# Side-chain swaps in a nanobody against a Chlorobiales DUF2442 protein

A histidine, in a loop just beyond a helix bearing two phenylalanines, marks the site studied here on a DUF2442 domain-containing protein from a Chlorobiales bacterium. All structures and outcomes below were computed; none was measured.

Target: MNTSANREPLAKMVSFGEHTFNVELEDGRILCVPYSWYPRLIGASKAQLENYRLIAGGEGISWEALDEDISIDGLIQGKADGTNFARKFWQAHPEHRPNFVRDSAA

Starting nanobody: EVQLVESGGGQVETGGSLRLSCQASGSLSSIFLMAWFRQRPGKEREFVATIFINSGRTTYGSSVKGRFTISRDNAKSTVYLQMNSLKPEDTAVYYCYAFEGEDISWGQGTQVTVSS

Predicted starting complex, target first:
């Protein structure tokens, strides 16, 4: 019996590599996400990254000390950090800018 | 907006050492990263070194890696650039930089001259 109608995929754990983090979902998928999508994570130590909580039963990942919350639905939809902090950071540091983020004004 | 004041520039012989300082107004805790950039004669401003304030992680430009070290003293709200094994091509105006998220701040610059 399929009971997954209207359910969002949930995170069950996060692991950290050198340039990416991996979000393991309860449905067996693994999302590999570059840190550059979420600039607040770029400068973090491994200990700070590992100090995360799953929130709302796995609908999100929270790093309280880094002031970063990420929704799983947003990750699945391919949504990077949409904040003004991220936009300004990528403008000032293009070496950390994700390929899908366009140069401003040309 | 944080104010940045550099010091420690001057003239030094090839192979010598110099330490630049950058004092920030107020606590470093509001700053995401601090960095040093330099502008060599006739060149564009180029990246030298970064320190991420929260973690203490550092990164370096390829031309200075292994010779320069960025560090911080949170109690003094100060970031340092220790420059060793200096070469004539390191002659430049060195600028302190801070990224606070809403604001980017630059210092006035300090001249470093490396004589042969």
């Amino acid at each position: 019996m399929n009971t997954s109608a209207n359910r969002e995929p949930l995170a069950k754990m996060v692991s950290f590599g050198e340039h990416t983090f991996n979000v393991e979902l309860e449905d067996g998928r693994i999302l590999c996400v570059p840190y550059s999508w979420y600039p607040r994570l770029i400068g973090a130590s491994k200990a700070q990254l590992e100090n995360y909580r799953l929130i709302a039963g796995g609908e999100g990942i929270s790093w309280e000390a880094l002031d970063e919350d990420i929704s799983i639905d947003g990750l699945i939809q391919g949504k990077a950090d949409g904040t003004n902090f991220a936009r300004k950071f990528w403008q000032a540091h293009p070496e950390h800018r994700p390929n899908f983020v366009r140069d401003s004004a040309a | 907006e944080v104010q940045l004041v550099e010091s420690g520039g001057g003239q030094v012989e090839t192979g010598g050492s110099l330490r630049l300082s950058c004092q920030a107004s107020g606590s470093l805790s509001s700053i995401f990263l601090m960095a040093w950039f330099r502008q060599r004669p006739g060149k564009e401003r180029e990246f030298v070194a970064t320190i991420f304030i929260n973690s203490g992680r550092t990164t370096y430009g390829s031309s200075v890696k292994g010779r320069f070290t960025i560090s911080r003293d949170n109690a003094k709200s100060t970031v340092y650039l220790q420059m060793n094994s200096l070469k004539p091509e390191d002659t430049a105006v060195y600028y302190c930089y801070a990224f606070e998220g809403e604001d980017i701040s630059w210092g006035q610059g300090t001249q470093v001259t490396v004589s042969s």

Numbering is sequential along each chain, not by an antibody scheme. Each mutant was built on and compared with the baseline, the best design so far. All swaps are in the nanobody.

## R57N

R57N, in CDR2, left the modelled interface essentially unchanged. Arg57 had hydrogen-bonded to the backbone of target Ile42, whereas the shorter Asn only grazed target Ala44 and Ser45. That bond thus appeared dispensable, and the baseline was retained.

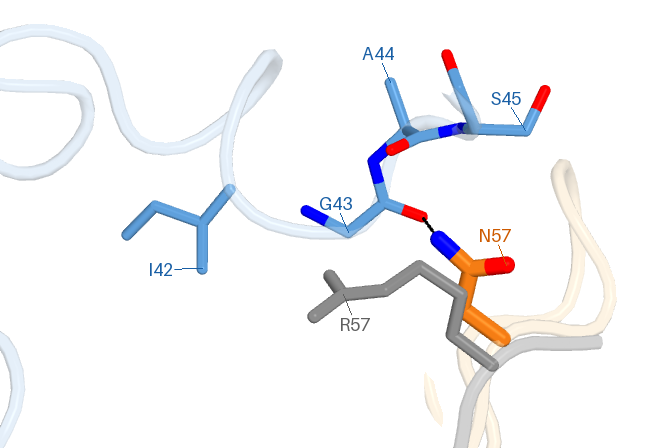
R57N beside target Ile42, Gly43, Ala44 and Ser45, with the old side chain gray, the new one orange and target residues blue. Here and below, any dashes link polar atoms that lie close in one sampled model; a bond that most other predictions lack is treated as absent in the text.

## F52K

The CDR2 swap F52K scored far below the baseline. Phe52 had rested against target Ile42 and Gly43, and the Lys mutant could not be placed reliably. A flexible, charged chain is probably a poor substitute for a flat ring there.

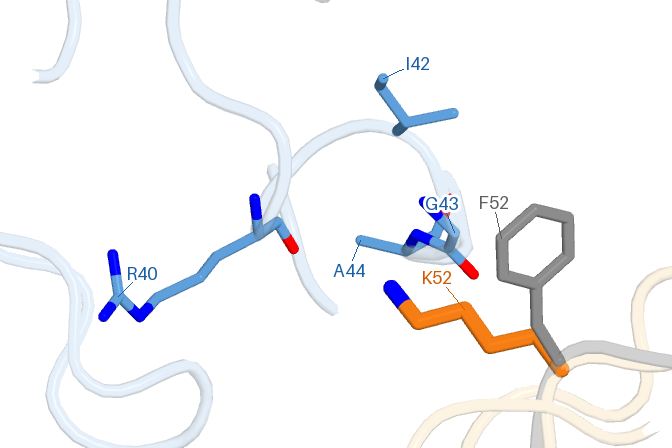
F52K laid onto the earlier pose, near target Arg40, Ile42, Gly43 and Ala44.

## R57K

R57K outperformed the baseline in silico and was carried forward. Lys kept the hydrogen bond to the target's Ile42 backbone and added contact with Gly43. Its slimmer tip may fit this helix end more easily than a guanidinium group.

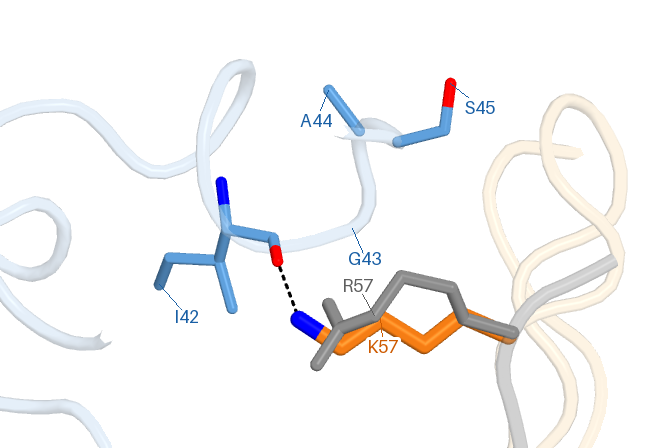
R57K with target Ile42, Gly43, Ala44 and Ser45.

## F52S

With F52S, the modelled interface deteriorated sharply. The baseline's Phe52 lay against target Gly43, while Ser yielded no dependable complex. Glycine leaves the backbone exposed, and Ser is presumably too small to cover it.

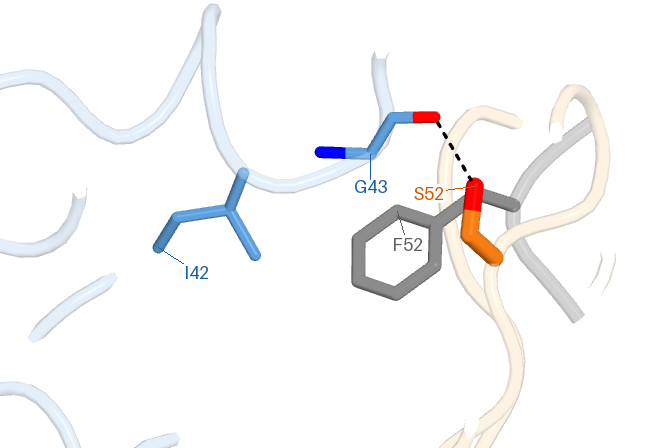
F52S with target Ile42 and Gly43.

## F32L

F32L, in CDR1, was computed to be strongly unfavorable. Phe32 had nestled against target Arg40, Phe85 and Phe89; with Leu, the binding mode became uncertain. Leu remains hydrophobic but lacks the aromatic face that suits arginine and phenylalanine neighbors.

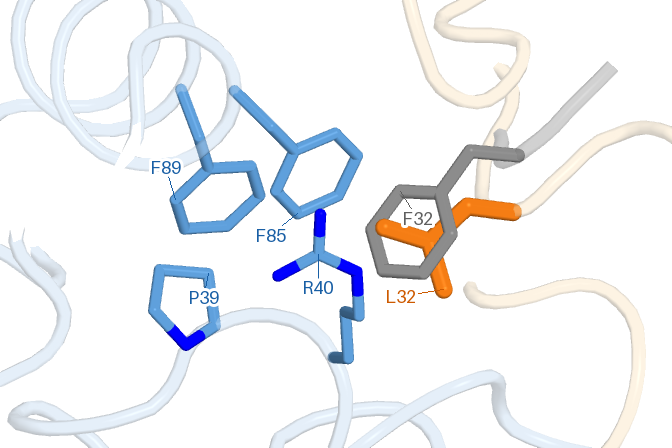
F32L with target Pro39, Arg40, Phe85 and Phe89.

## F99L

The CDR3 mutant F99L was predicted to bind much more weakly. Phe99 had covered Phe85, Lys88 and Phe89 on the target helix, and no convincing arrangement emerged with Leu. The smaller side chain probably could not span this patch.

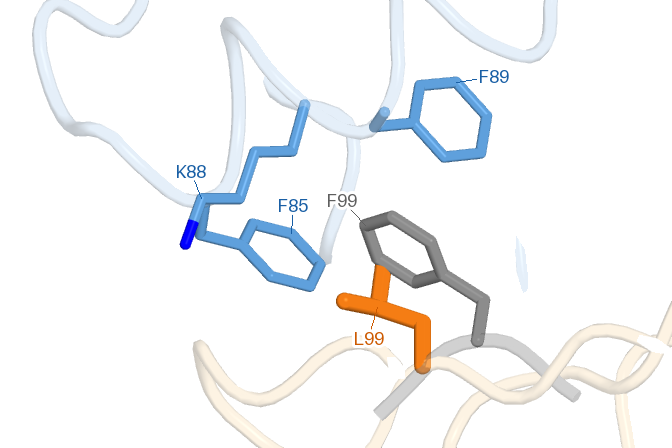
F99L with target Phe85, Lys88 and Phe89.

## L33R

L33R, in CDR1, underperformed badly in silico. Leu33 had touched target His93, but the Arg mutant found no trustworthy placement. Its length, its positive charge or both may be unwelcome beside the histidine.

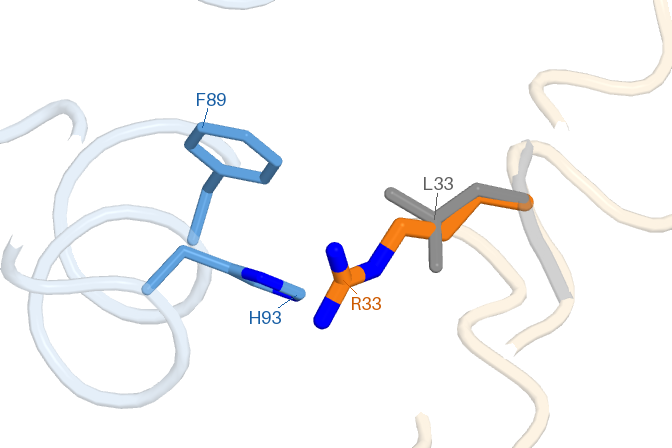
L33R laid onto the earlier pose, near target Phe89 and His93.

## N54S

N54S, in CDR2, scored above the baseline and replaced it. Asn and Ser both hydrogen-bonded to target Gln48, so the contacts do not explain the gain. A compact hydroxyl may simply make that bond with less strain.

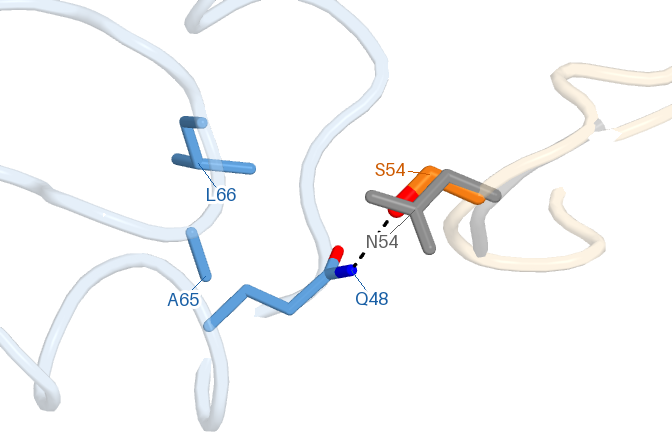
N54S with target Gln48, Ala65 and Leu66.

## K57R

The reversion K57R was computed to be unfavorable, and Lys stayed. In this baseline, Lys57 only leaned on target Gly43, whereas Arg hydrogen-bonded to the Ile42 and Ala44 backbone and touched Ala44. The extra bonds do not account for the decline, but the result agreed with the earlier preference for Lys.

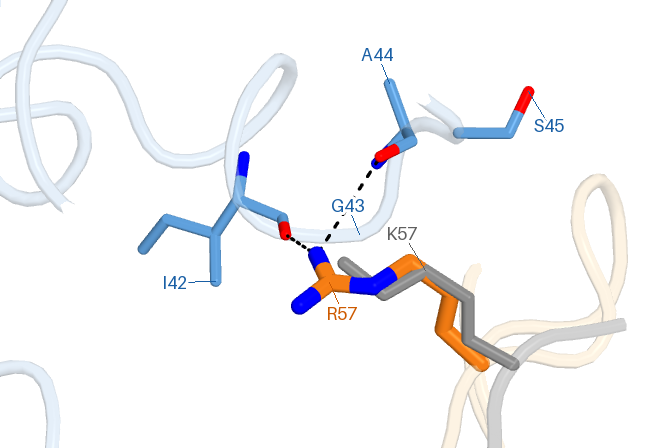
K57R with target Ile42, Gly43, Ala44 and Ser45.

## F99V

F99V fell far below the baseline's score. The Phe ring's contacts with target Phe85, Lys88 and Phe89 gave way to an unreliable model. Short, branched Val has even less reach than Leu and likely left the helix face uncovered.

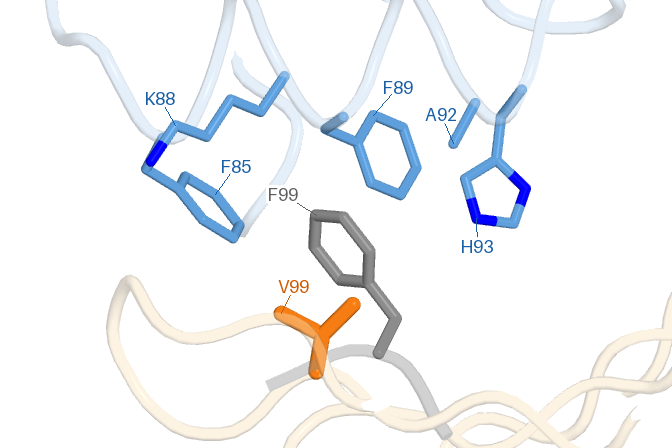
F99V with target Phe85, Lys88, Phe89, Ala92 and His93.

## F32M

The modelled interface deteriorated greatly with F32M. Where Phe32 had met target Arg40, Phe85 and Phe89, Met supported no well-defined complex. Together with the Leu result, this suggested that the site needs a ring and not merely hydrophobic bulk.

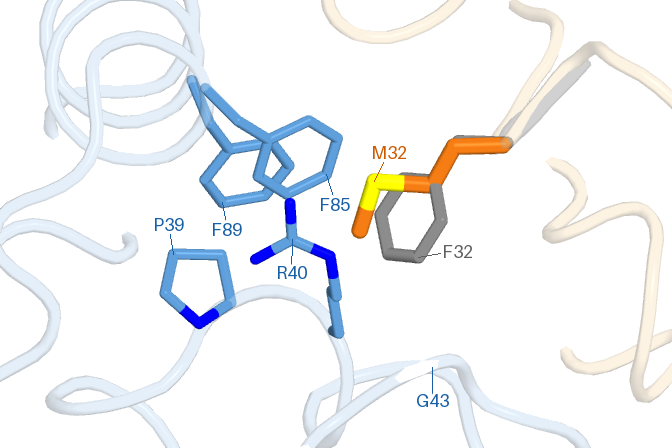
F32M with target Pro39, Arg40, Gly43, Phe85 and Phe89.

## F99W

F99W also underperformed by a wide margin in silico. Trp retained Phe99's contacts with target Phe85, Lys88 and Phe89 and reached His93, while nanobody Phe47 newly met target Glu95. These additions do not explain the loss. The larger indole may have shifted the fit, implying that size matters here as well as aromaticity.

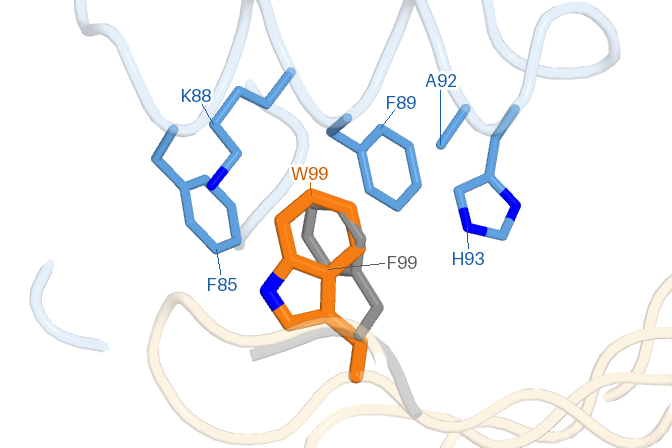
F99W with target Phe85, Lys88, Phe89, Ala92 and His93.

## F52S with Ser54 present

Repeated on the newer baseline, F52S again scored far lower. Phe52 had contacted target Ile42 and Gly43, and Ser once more left the placement unresolved. The nearby Ser54 apparently could not compensate for the missing ring.

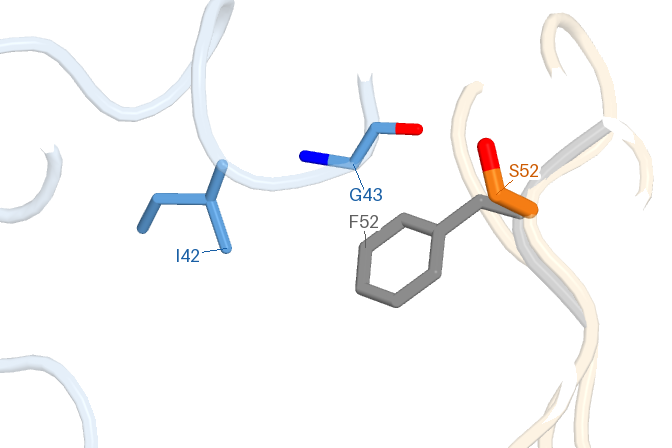
F52S laid onto the earlier pose, near target Ile42 and Gly43.

## G101N

G101N, in CDR3, made no appreciable computed difference and was not adopted. Gly101 had brushed target Phe85 and Lys88, and Asn brushed only Phe85. Nanobody Glu102 gained packing against target Asn84 and Lys88, as did nanobody Ile104 against target Ala92, without net benefit. Position 101 appeared peripheral.

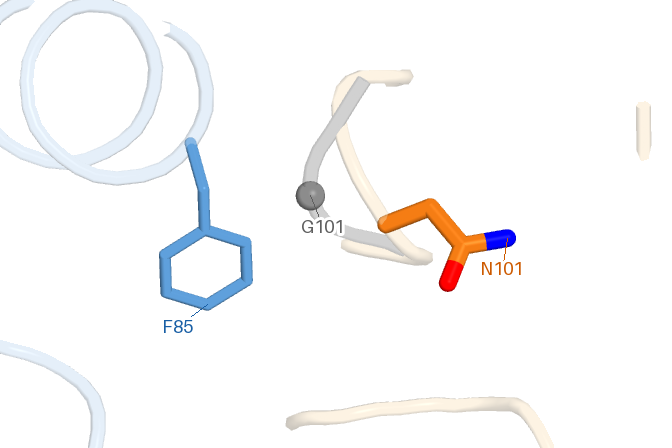
G101N with target Phe85.

## S55N

The CDR2 swap S55N was computed to be highly unfavorable. Ser55 had hydrogen-bonded to the target's Gly43 backbone and sat against Ala44 and Ser45. Asn bonded to the Ile42 and Ala44 backbone, made a main-chain bond with Gly43 and touched Gly43 and Ala44, but lost Ser45. Nanobody Phe32 also reached target Gly43, and nanobody Phe52 reached target Phe89 and His96. The richer contacts leave the drop unexplained, although they hint that the larger residue displaced the binder.

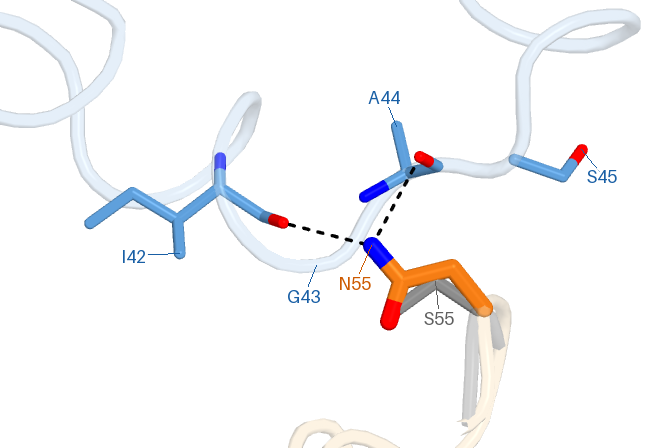
S55N with the old binder laid onto the new pose, near target Ile42, Gly43, Ala44 and Ser45.

## L33E

The L33E mutant was predicted to bind more tightly and became the baseline. Glu preserved Leu33's contacts with target Phe89 and His93 and added a hydrogen bond to His93, which nanobody Tyr97 ceased to bond to or touch. Nanobody Phe37, Phe47 and Phe52 gained contact with target Ala92, His93 and Phe89, respectively. A carboxylate plausibly complements the imidazole better than Leu or Arg, though the surrounding repacking may have contributed.

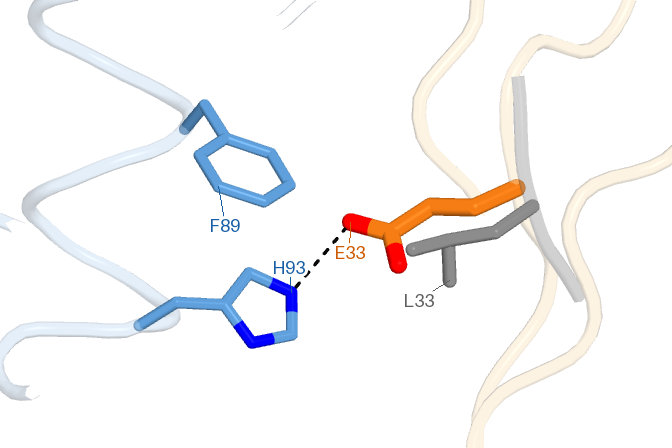
L33E with target Phe89 and His93.

## The resulting design

The best design carried L33E/N54S/R57K. It scored far above the starting nanobody, and its interface was predicted with confidence.

Final nanobody: EVQLVESGGGQVETGGSLRLSCQASGSLSSIFEMAWFRQRPGKEREFVATIFISSGKTTYGSSVKGRFTISRDNAKSTVYLQMNSLKPEDTAVYYCYAFEGEDISWGQGTQVTVSS

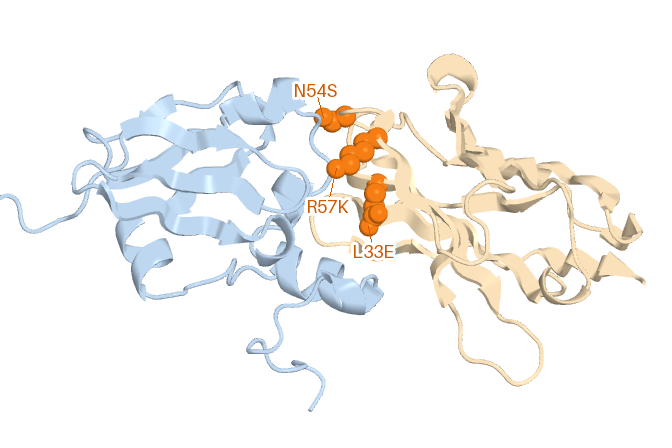
The final complex, with the target pale blue, the nanobody pale orange and side chains that differ from the start as orange spheres.

## What the target wants

The predictions favored three nanobody phenylalanines as the core: Phe32 against target Arg40, Phe85 and Phe89; Phe99 against target Phe85, Lys88 and Phe89; and Phe52 against target Ile42, Gly43 and Phe89. Every replacement tried at these positions was strongly disfavored, including the larger aromatic Trp at 99.

Around that core, the models preferred Glu at nanobody position 33 to hydrogen-bond with target His93, Ser at 54 for target Gln48, Ser at 55 against the target's Gly43–Ser45 loop, and Lys at 57 near the target's Ile42 backbone. They argued against Arg at 33, Asn at 55 and, less strongly, Arg at 57, while position 101 tolerated Asn. Overall, they favored intact rings and well-sized polar partners, and extra contacts alone did not ensure a better computed outcome.